# Side-chain substitutions in an antibody Fv against a Caryophanon DUF2187 protein

A methionine on a strand of the target, a DUF2187 domain-containing protein from Caryophanon, lay against leucine and tyrosine side chains of the starting antibody Fv. Just before it in the sequence ran a loop of proline, asparagine and glutamate, and before that a helical stretch.

Target sequence: MVKAAVGDHITFTRFNLDLAGTVQKLYDNSVLVELTEDSFKLVMHEIPNEMTVVNHRNYKIVEQMDKAV

Starting Fv: VH: QVQLVESGGGLVQPGRSLRLSCAASGFTYDIYTLLAWVRQAPGKGLEWVGAILYLLDYTYKAEWAKGRVTISKDTSKNQVVLTMTNMDPVDTATYYCASLVTIKGGYAYFGYWGQGTLVTVSS VL: DIQMTQSPSSLSASVGDRVTITCRASQGIGIAVAWYQQKPGKAPKLLIYGASTLQSGVPSRFSGSGSGTDFTLTISSLQPEDFATYYCQNGKTRRIEEITFGGGTKVEIK

Predicted structure:
Amino acid sequence: MVKAAVGDHITFTRFNLDLAGTVQKLYDNSVLVELTEDSFKLVMHEIPNEMTVVNHRNYKIVEQMDKAV
Amino acid sequence: QVQLVESGGGLVQPGRSLRLSCAASGFTYDIYTLLAWVRQAPGKGLEWVGAILYLLDYTYKAEWAKGRVTISKDTSKNQVVLTMTNMDPVDTATYYCASLVTIKGGYAYFGYWGQGTLVTVSS
Amino acid sequence: DIQMTQSPSSLSASVGDRVTITCRASQGIGIAVAWYQQKPGKAPKLLIYGASTLQSGVPSRFSGSGSGTDFTLTISSLQPEDFATYYCQNGKTRRIEEITFGGGTKVEIK
């Protein structure tokens, strides 16, 4: 099981929606993620702010592309 | 009943560090529970300093506060701590601890406030 | 950051007057406005959140309105205990560290 690092971009499913965000902090079993603006707009009526906790088993790490020249 | 009590104010010499504590009681904590610091210079308006997601131990800071301010927990006393370095006379203010309530729909407000603690920075 | 411009900066009024204080956001914030009352030497007290929702225990003479960029706080009949400074606050948070306050409106006895 590959765990995200702080600063990684992740995707996960919640509320039957595909969501994305940036990892802010690691815990033993989960990460704290700051949702993207678009993802928060989709779920802002379900959760009170842009931070949520995602179990390590429930997200995918989005591979960063090298900066184009 | 929610109660917020600040301590650690008083006279601070310029260039020294400030340490304030906020004792909070009467809260039911969840992962969204935020405790915040807001300050007010004498005769001036309110200024956001920063906040902590208490259970998650994650902090937010106003842009001006980055580099000088640390907001942390003292888990032994179940308190929130504000530390601020290199104090200057312009930092003279009443420092308030407050609950920062975030609401579904994407907005936030300060619900409960402590009575504040005055910090005076002068020689 | 979203700037909150409050007006007037001060006003003088008599008991029984209708008082209106305005707050303008530099960009649209929906209904994400809160209003606070502060008396000298005291902490601010929440009056209204969500532009128009009255906090529990706040007298019904206080009301709020607006959406988007223009918001008002109204005191329908000013009472002696209402002489205070009033602040609006931008509460729209995609990111919590972007919270800002208006500059305040001092309501003084005429």

Residues are numbered sequentially along each chain, not by an antibody scheme. At the outset, heavy-chain CDR-H2 covered the target's strand residues Q24, K25, Y27, L32, M51 and V53. CDR-H1 met target P48, CDR-H3 followed the target from M44 to N49, and light-chain CDR-L3 approached target E34, E37, N49 and E50.

All structures and changes in binding described here were computed by a model that assessed predicted interfaces, and none was measured. Each design was compared with the template, the best design up to that point.

## Light-chain E97->R

Light-chain E97->R, in CDR-L3, was predicted to strengthen binding. The glutamate had sat near the like charge of target E50, whereas the arginine formed a salt bridge with target E34. Heavy-chain Y60 also gained a hydrogen bond to target E50. Reversing the charge probably turned repulsion into attraction at this acidic patch, and the design became the template.

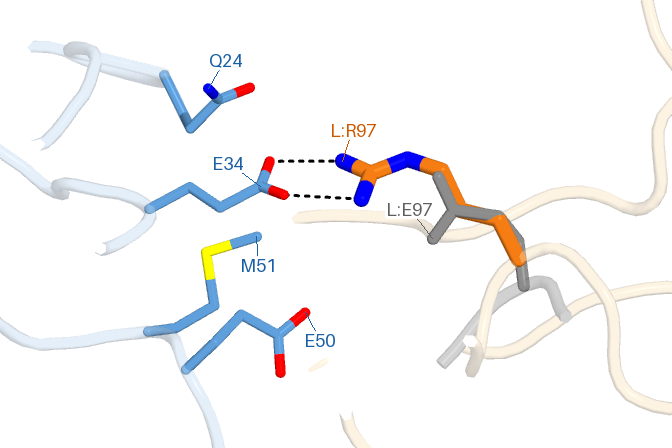
Light-chain E97->R, with the old side chain in gray, the new one in orange, and target Q24, E34, E50 and M51 in blue. Only one of the repeated predictions is pictured each time, with dashes for its possible hydrogen bonds; the description keeps to bonds found in a majority of the models.

## Heavy-chain L56->F

Computed binding went down sharply with heavy-chain L56->F in CDR-H2. The phenylalanine kept the leucine's backbone hydrogen bond to target Y27 and its packing against Y27 and V53, and both it and heavy-chain L53 now reached target L32. Neighbouring heavy-chain D57, however, lost its salt bridge and backbone hydrogen bond to target K25. The bulkier ring may have shifted the loop, costing more in polar contacts than the packing repaid.

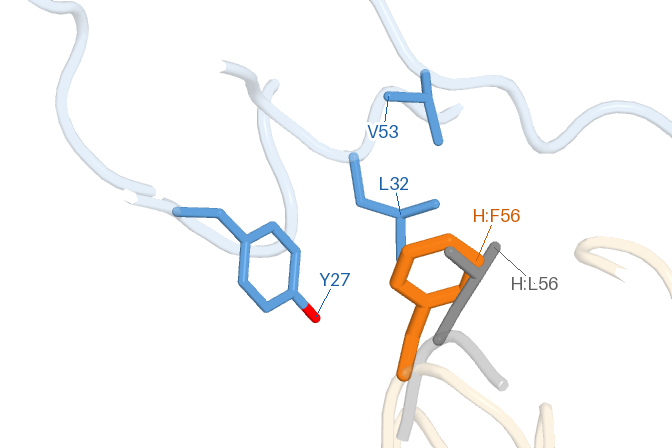
Heavy-chain L56->F beside target Y27, L32 and V53.

## Heavy-chain D30->N

Heavy-chain D30->N left computed binding about the same. Neither residue made a lasting contact with the target from this CDR-H1 position, so the charge seemed to matter little. The template was retained.

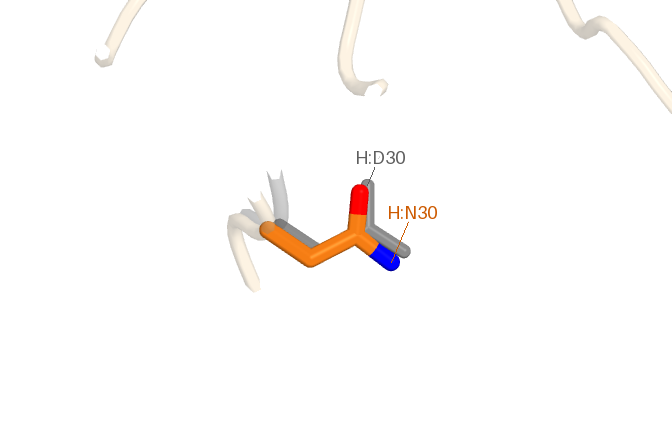
Heavy-chain D30->N, with no target residue near enough to be drawn.

## Heavy-chain Y58->Q

With heavy-chain Y58->Q in CDR-H2, the Fv was far less likely to bind, by the model. The tyrosine had rested against target Q24, L32 and M51 and hydrogen-bonded to Q24. Glutamine preserved only the L32 contact, and the bond from heavy-chain Y60 to target E50 disappeared. A flexible amide apparently could not cover the strands as a broad ring did.

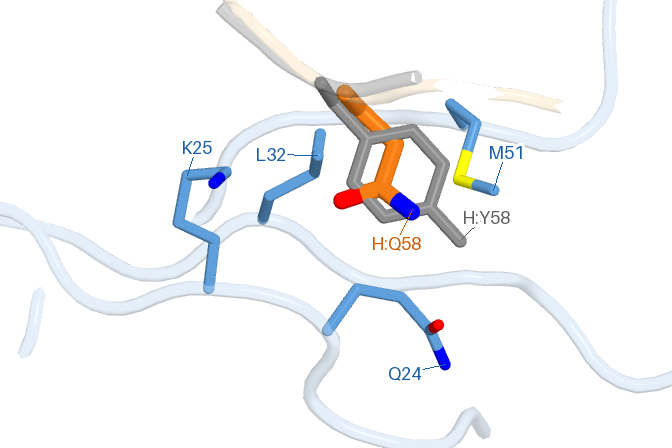
Heavy-chain Y58->Q among target Q24, K25, L32 and M51.

## Heavy-chain Y58->M

Heavy-chain Y58->M was expected to hurt binding severely. The model could not place this design reliably, so there were no new contacts to compare with the tyrosine's. The outcome suggested that hydrophobic character alone was insufficient here.

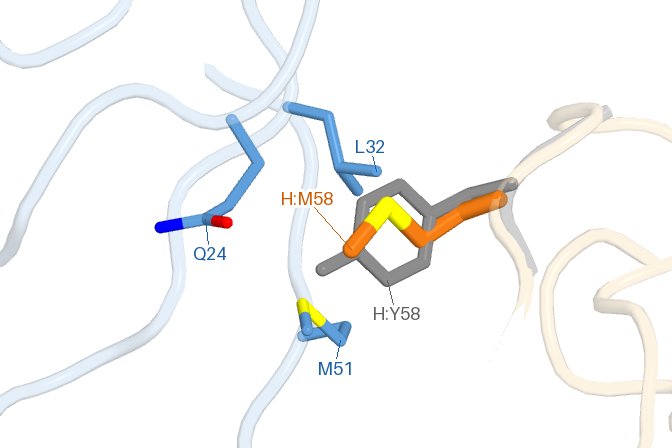
Heavy-chain Y58->M with target Q24, L32 and M51.

## Heavy-chain Y58->F and I103->G, light-chain T93->S

Together, heavy-chain Y58->F, heavy-chain I103->G and light-chain T93->S made little difference to predicted binding. The phenylalanine lacked the hydrogen bond to target Q24 but still lay against Q24, L32 and M51. In CDR-H3, glycine only grazed target P48, as isoleucine had. In CDR-L3, serine gave up the threonine's packing against target F40 and N49 and merely brushed E50. Heavy-chain T102 gained a hydrogen bond to the backbone of target P48, while heavy-chain K104 lost contact with target I47.

Set beside the glutamine and methionine designs, this suggested that the ring at heavy-chain position 58 mattered more than its hydroxyl, although the accompanying substitutions could have masked a loss. None was carried forward.

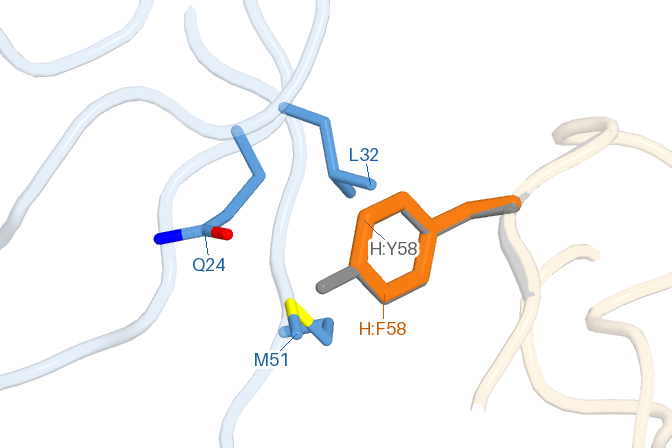
Heavy-chain Y58->F beside target Q24, L32 and M51.

## Heavy-chain G106->I

Heavy-chain G106->I, in CDR-H3, was predicted to weaken binding greatly. The glycine had only skimmed target F40 and M44. Isoleucine settled against M44, and heavy-chain G105 gained a backbone-to-backbone hydrogen bond with target P48. Yet heavy-chain T102 lost its packing against target P48 and N49 and its hydrogen bond to N49. Glycine probably allowed a loop shape that a branched side chain disturbed.

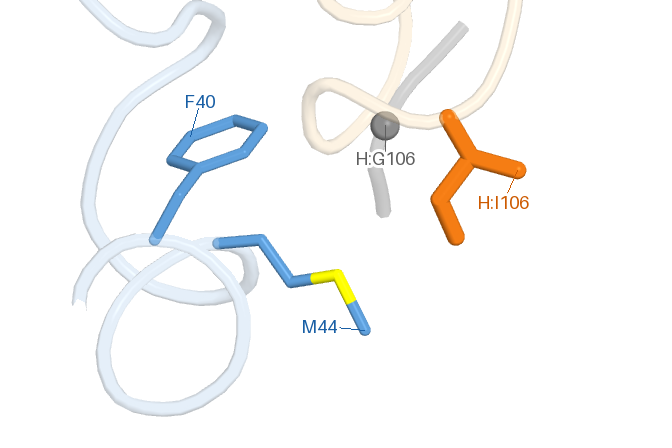
Heavy-chain G106->I near target F40 and M44.

## Light-chain T93->R

Computed binding held roughly level with light-chain T93->R. Where threonine had touched target F40 and N49, arginine lay against F40 and P48 and hydrogen-bonded to the P48 backbone. Heavy-chain T102 exchanged its contacts with target N49 for a hydrogen bond to that same backbone, and heavy-chain Y32 picked up packing against N49. Gains and losses appeared to cancel, and the template stood.

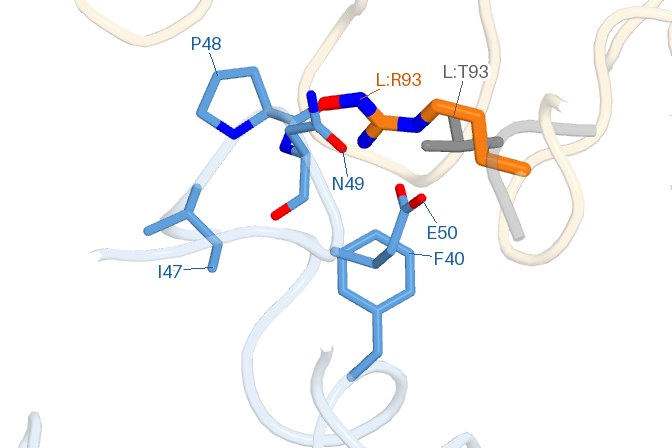
Light-chain T93->R with target F40, I47, P48, N49 and E50.

## Heavy-chain Y32->P

Heavy-chain Y32->P, in CDR-H1, lowered computed binding. Proline still met target P48, as tyrosine had, but heavy-chain L56 no longer packed against target Y27. The smaller residue, with its constrained backbone, may have altered how the heavy-chain loops sat on the target.

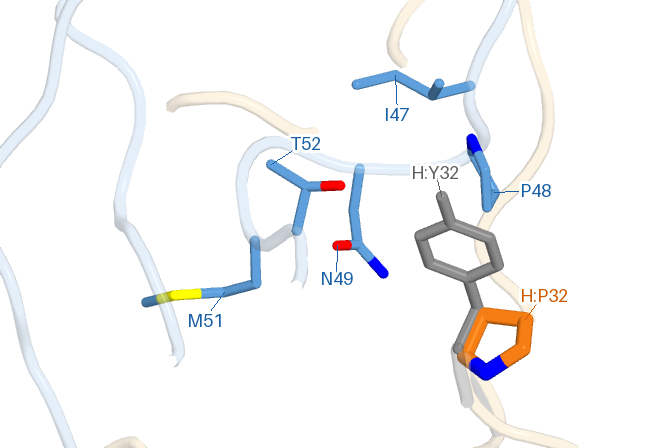
Heavy-chain Y32->P beside target I47, P48, N49, M51 and T52.

## Heavy-chain Y60->W

The model judged the Fv less likely to bind after heavy-chain Y60->W in CDR-H2. Tryptophan maintained the packing against target M51 but not the tyrosine's hydrogen bond to target E50. Either the missing hydroxyl or the larger ring could have been responsible.

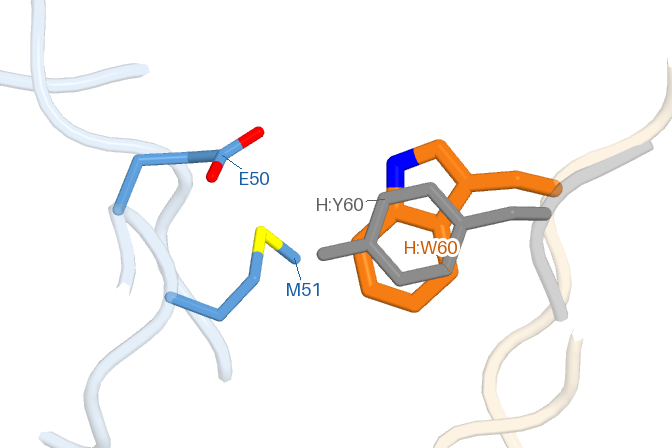
Heavy-chain Y60->W next to target E50 and M51.

## Heavy-chain L34->M

Heavy-chain L34->M, in CDR-H1, was expected neither to help nor to hurt. Both side chains made only glancing contact with target N49, which probably left little to gain or lose. The substitution was not kept.

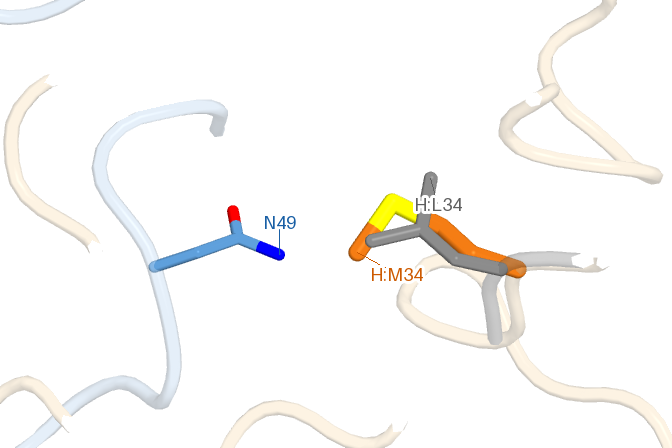
Heavy-chain L34->M near target N49.

## Heavy-chain L53->M

Computed binding went up with heavy-chain L53->M in CDR-H2. Like leucine, the methionine rested against target M51, and heavy-chain Y32 gained packing against target N49. The unbranched, more flexible side chain may have fitted M51 more closely and let the neighbouring loop settle. This design became the template, with light-chain R97 already in place.

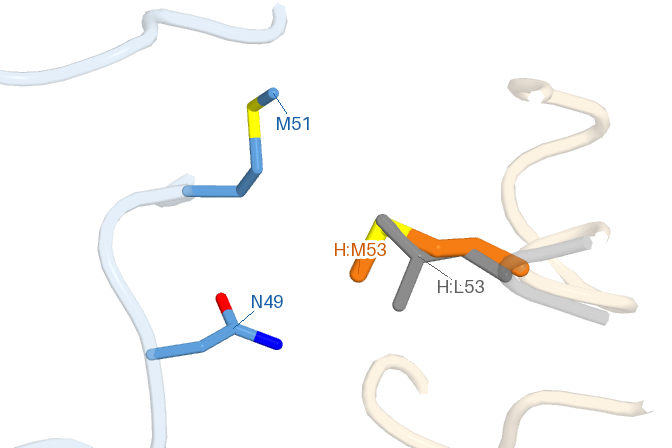
Heavy-chain L53->M with target N49 and M51.

## Heavy-chain D30->N and L35->F, light-chain K92->Q

The combination of heavy-chain D30->N and L35->F in CDR-H1 with light-chain K92->Q in CDR-L3 was predicted to strengthen binding. None of these positions held a steady contact with the target before or after. Elsewhere, target E50 gained hydrogen bonds from light-chain T93 and the backbone of light-chain R94. Meanwhile, R94 lost its salt bridge to target E34, and heavy-chain K104 lost its packing against target I47.

The effect was presumably indirect, and this mixed exchange did not clearly explain it. D30->N alone had been neutral on an earlier template, but no single substitution could be credited. All three passed into the new template.

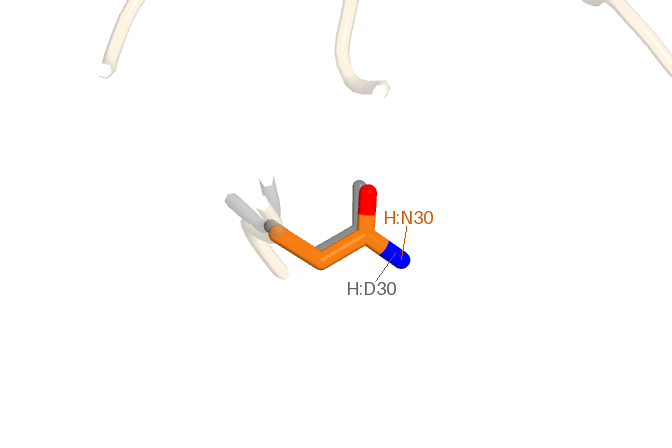
Heavy-chain D30->N, with no target residue lying close enough to appear.

## Heavy-chain G105->L

Predicted binding was essentially unchanged by heavy-chain G105->L in CDR-H3. The backbone-to-backbone hydrogen bond with target M44 persisted, and leucine added packing against target M44 and H45. There was evidently room for a side chain, but the extra contact brought no clear benefit, and the template kept its glycine.

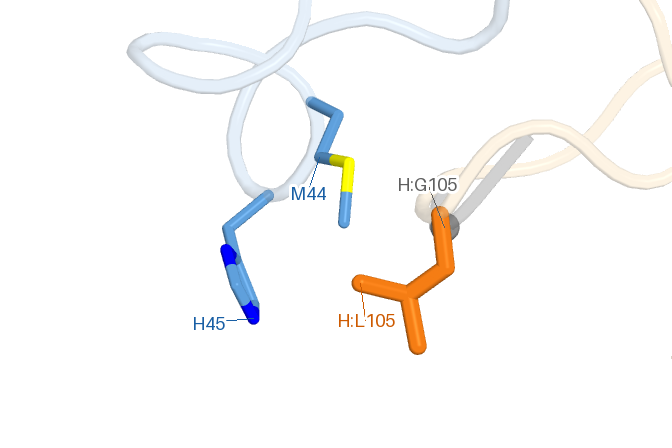
Heavy-chain G105->L beside target M44 and H45.

## Heavy-chain K104->P

Heavy-chain K104->P, also in CDR-H3, was expected to hurt binding. Lysine had lain along target H45 and E46. Proline touched H45, I47 and P48 instead, and heavy-chain T102 gained packing against target P48. Removing a positive charge near the acidic E46, or stiffening the loop, may have outweighed the new contacts.

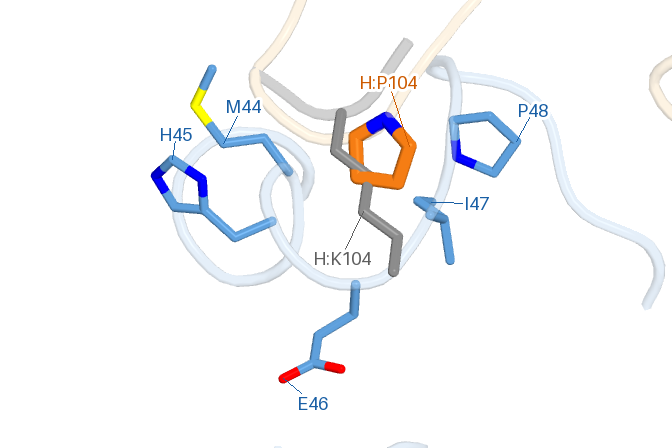
Heavy-chain K104->P with target M44, H45, E46, I47 and P48.

## Heavy-chain Y32->E

Heavy-chain Y32->E sent computed binding steeply down. In this template, the tyrosine packed against target P48 and N49 and hydrogen-bonded to the backbone of M51. Glutamate retained only the P48 contact, and light-chain T93 and R94 lost their hydrogen bonds to target E50. New packing of heavy-chain T102, heavy-chain K104 and light-chain R94 against target P48, I47 and E37, respectively, did not compensate. As with proline, losing the tyrosine probably cost fit, and a negative charge near an acidic surface may have added to the penalty.

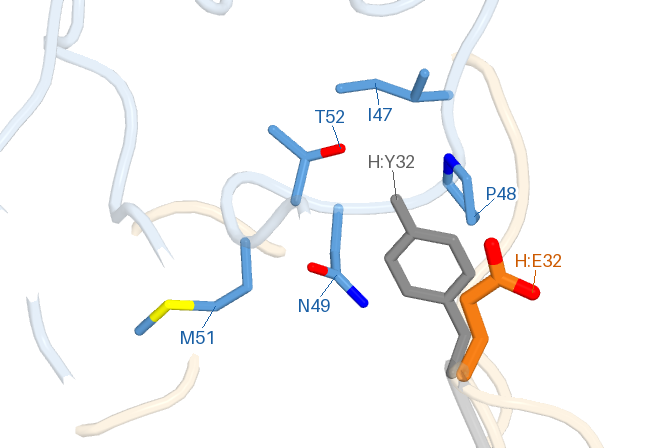
Heavy-chain Y32->E among target I47, P48, N49, M51 and T52.

## The final design and the target's preferences

The best design carried light-chain E97->R and K92->Q with heavy-chain D30->N, L35->F and L53->M. Its interface was modelled with confidence, and its predicted binding was far stronger than that of the starting Fv.

Final Fv: VH: QVQLVESGGGLVQPGRSLRLSCAASGFTYNIYTLFAWVRQAPGKGLEWVGAIMYLLDYTYKAEWAKGRVTISKDTSKNQVVLTMTNMDPVDTATYYCASLVTIKGGYAYFGYWGQGTLVTVSS VL: DIQMTQSPSSLSASVGDRVTITCRASQGIGIAVAWYQQKPGKAPKLLIYGASTLQSGVPSRFSGSGSGTDFTLTISSLQPEDFATYYCQNGQTRRIREITFGGGTKVEIK

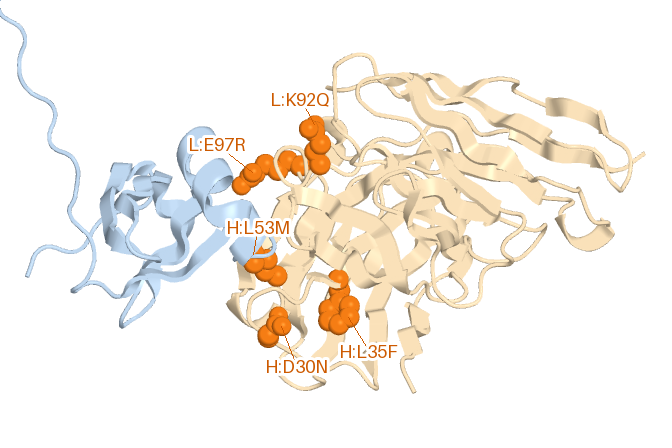
The whole final complex, with the target in pale blue, the binder in pale orange and the side chains that differ from the start as orange spheres.

On the target's strands, the predictions favored hydrophobic and aromatic cover around M51: methionine at heavy-chain position 53, tyrosine at 60, and tyrosine or possibly phenylalanine at 58. Beside these, they preferred heavy-chain L56 against target Y27 and V53, with heavy-chain D57 paired to target K25.

Along the target's loop and helix, the favored arrangement placed heavy-chain Y32 and T102 at target P48 and N49, with lysine at heavy-chain position 104 and glycine at 106. Heavy-chain position 105 bonded through its backbone and accepted glycine or leucine. The acidic target residues E34 and E50 were best met by a positive charge at light-chain position 97 and by hydrogen-bond donors in CDR-L3.

The predictions disfavored glutamate at light-chain 97, loss of the aromatic ring at heavy-chain 32 or 58, greater bulk at heavy-chain 56, 60 or 106, and proline at heavy-chain 104. Extra hydrophobic packing was a poor trade when a neighbouring residue lost its polar contacts with the target.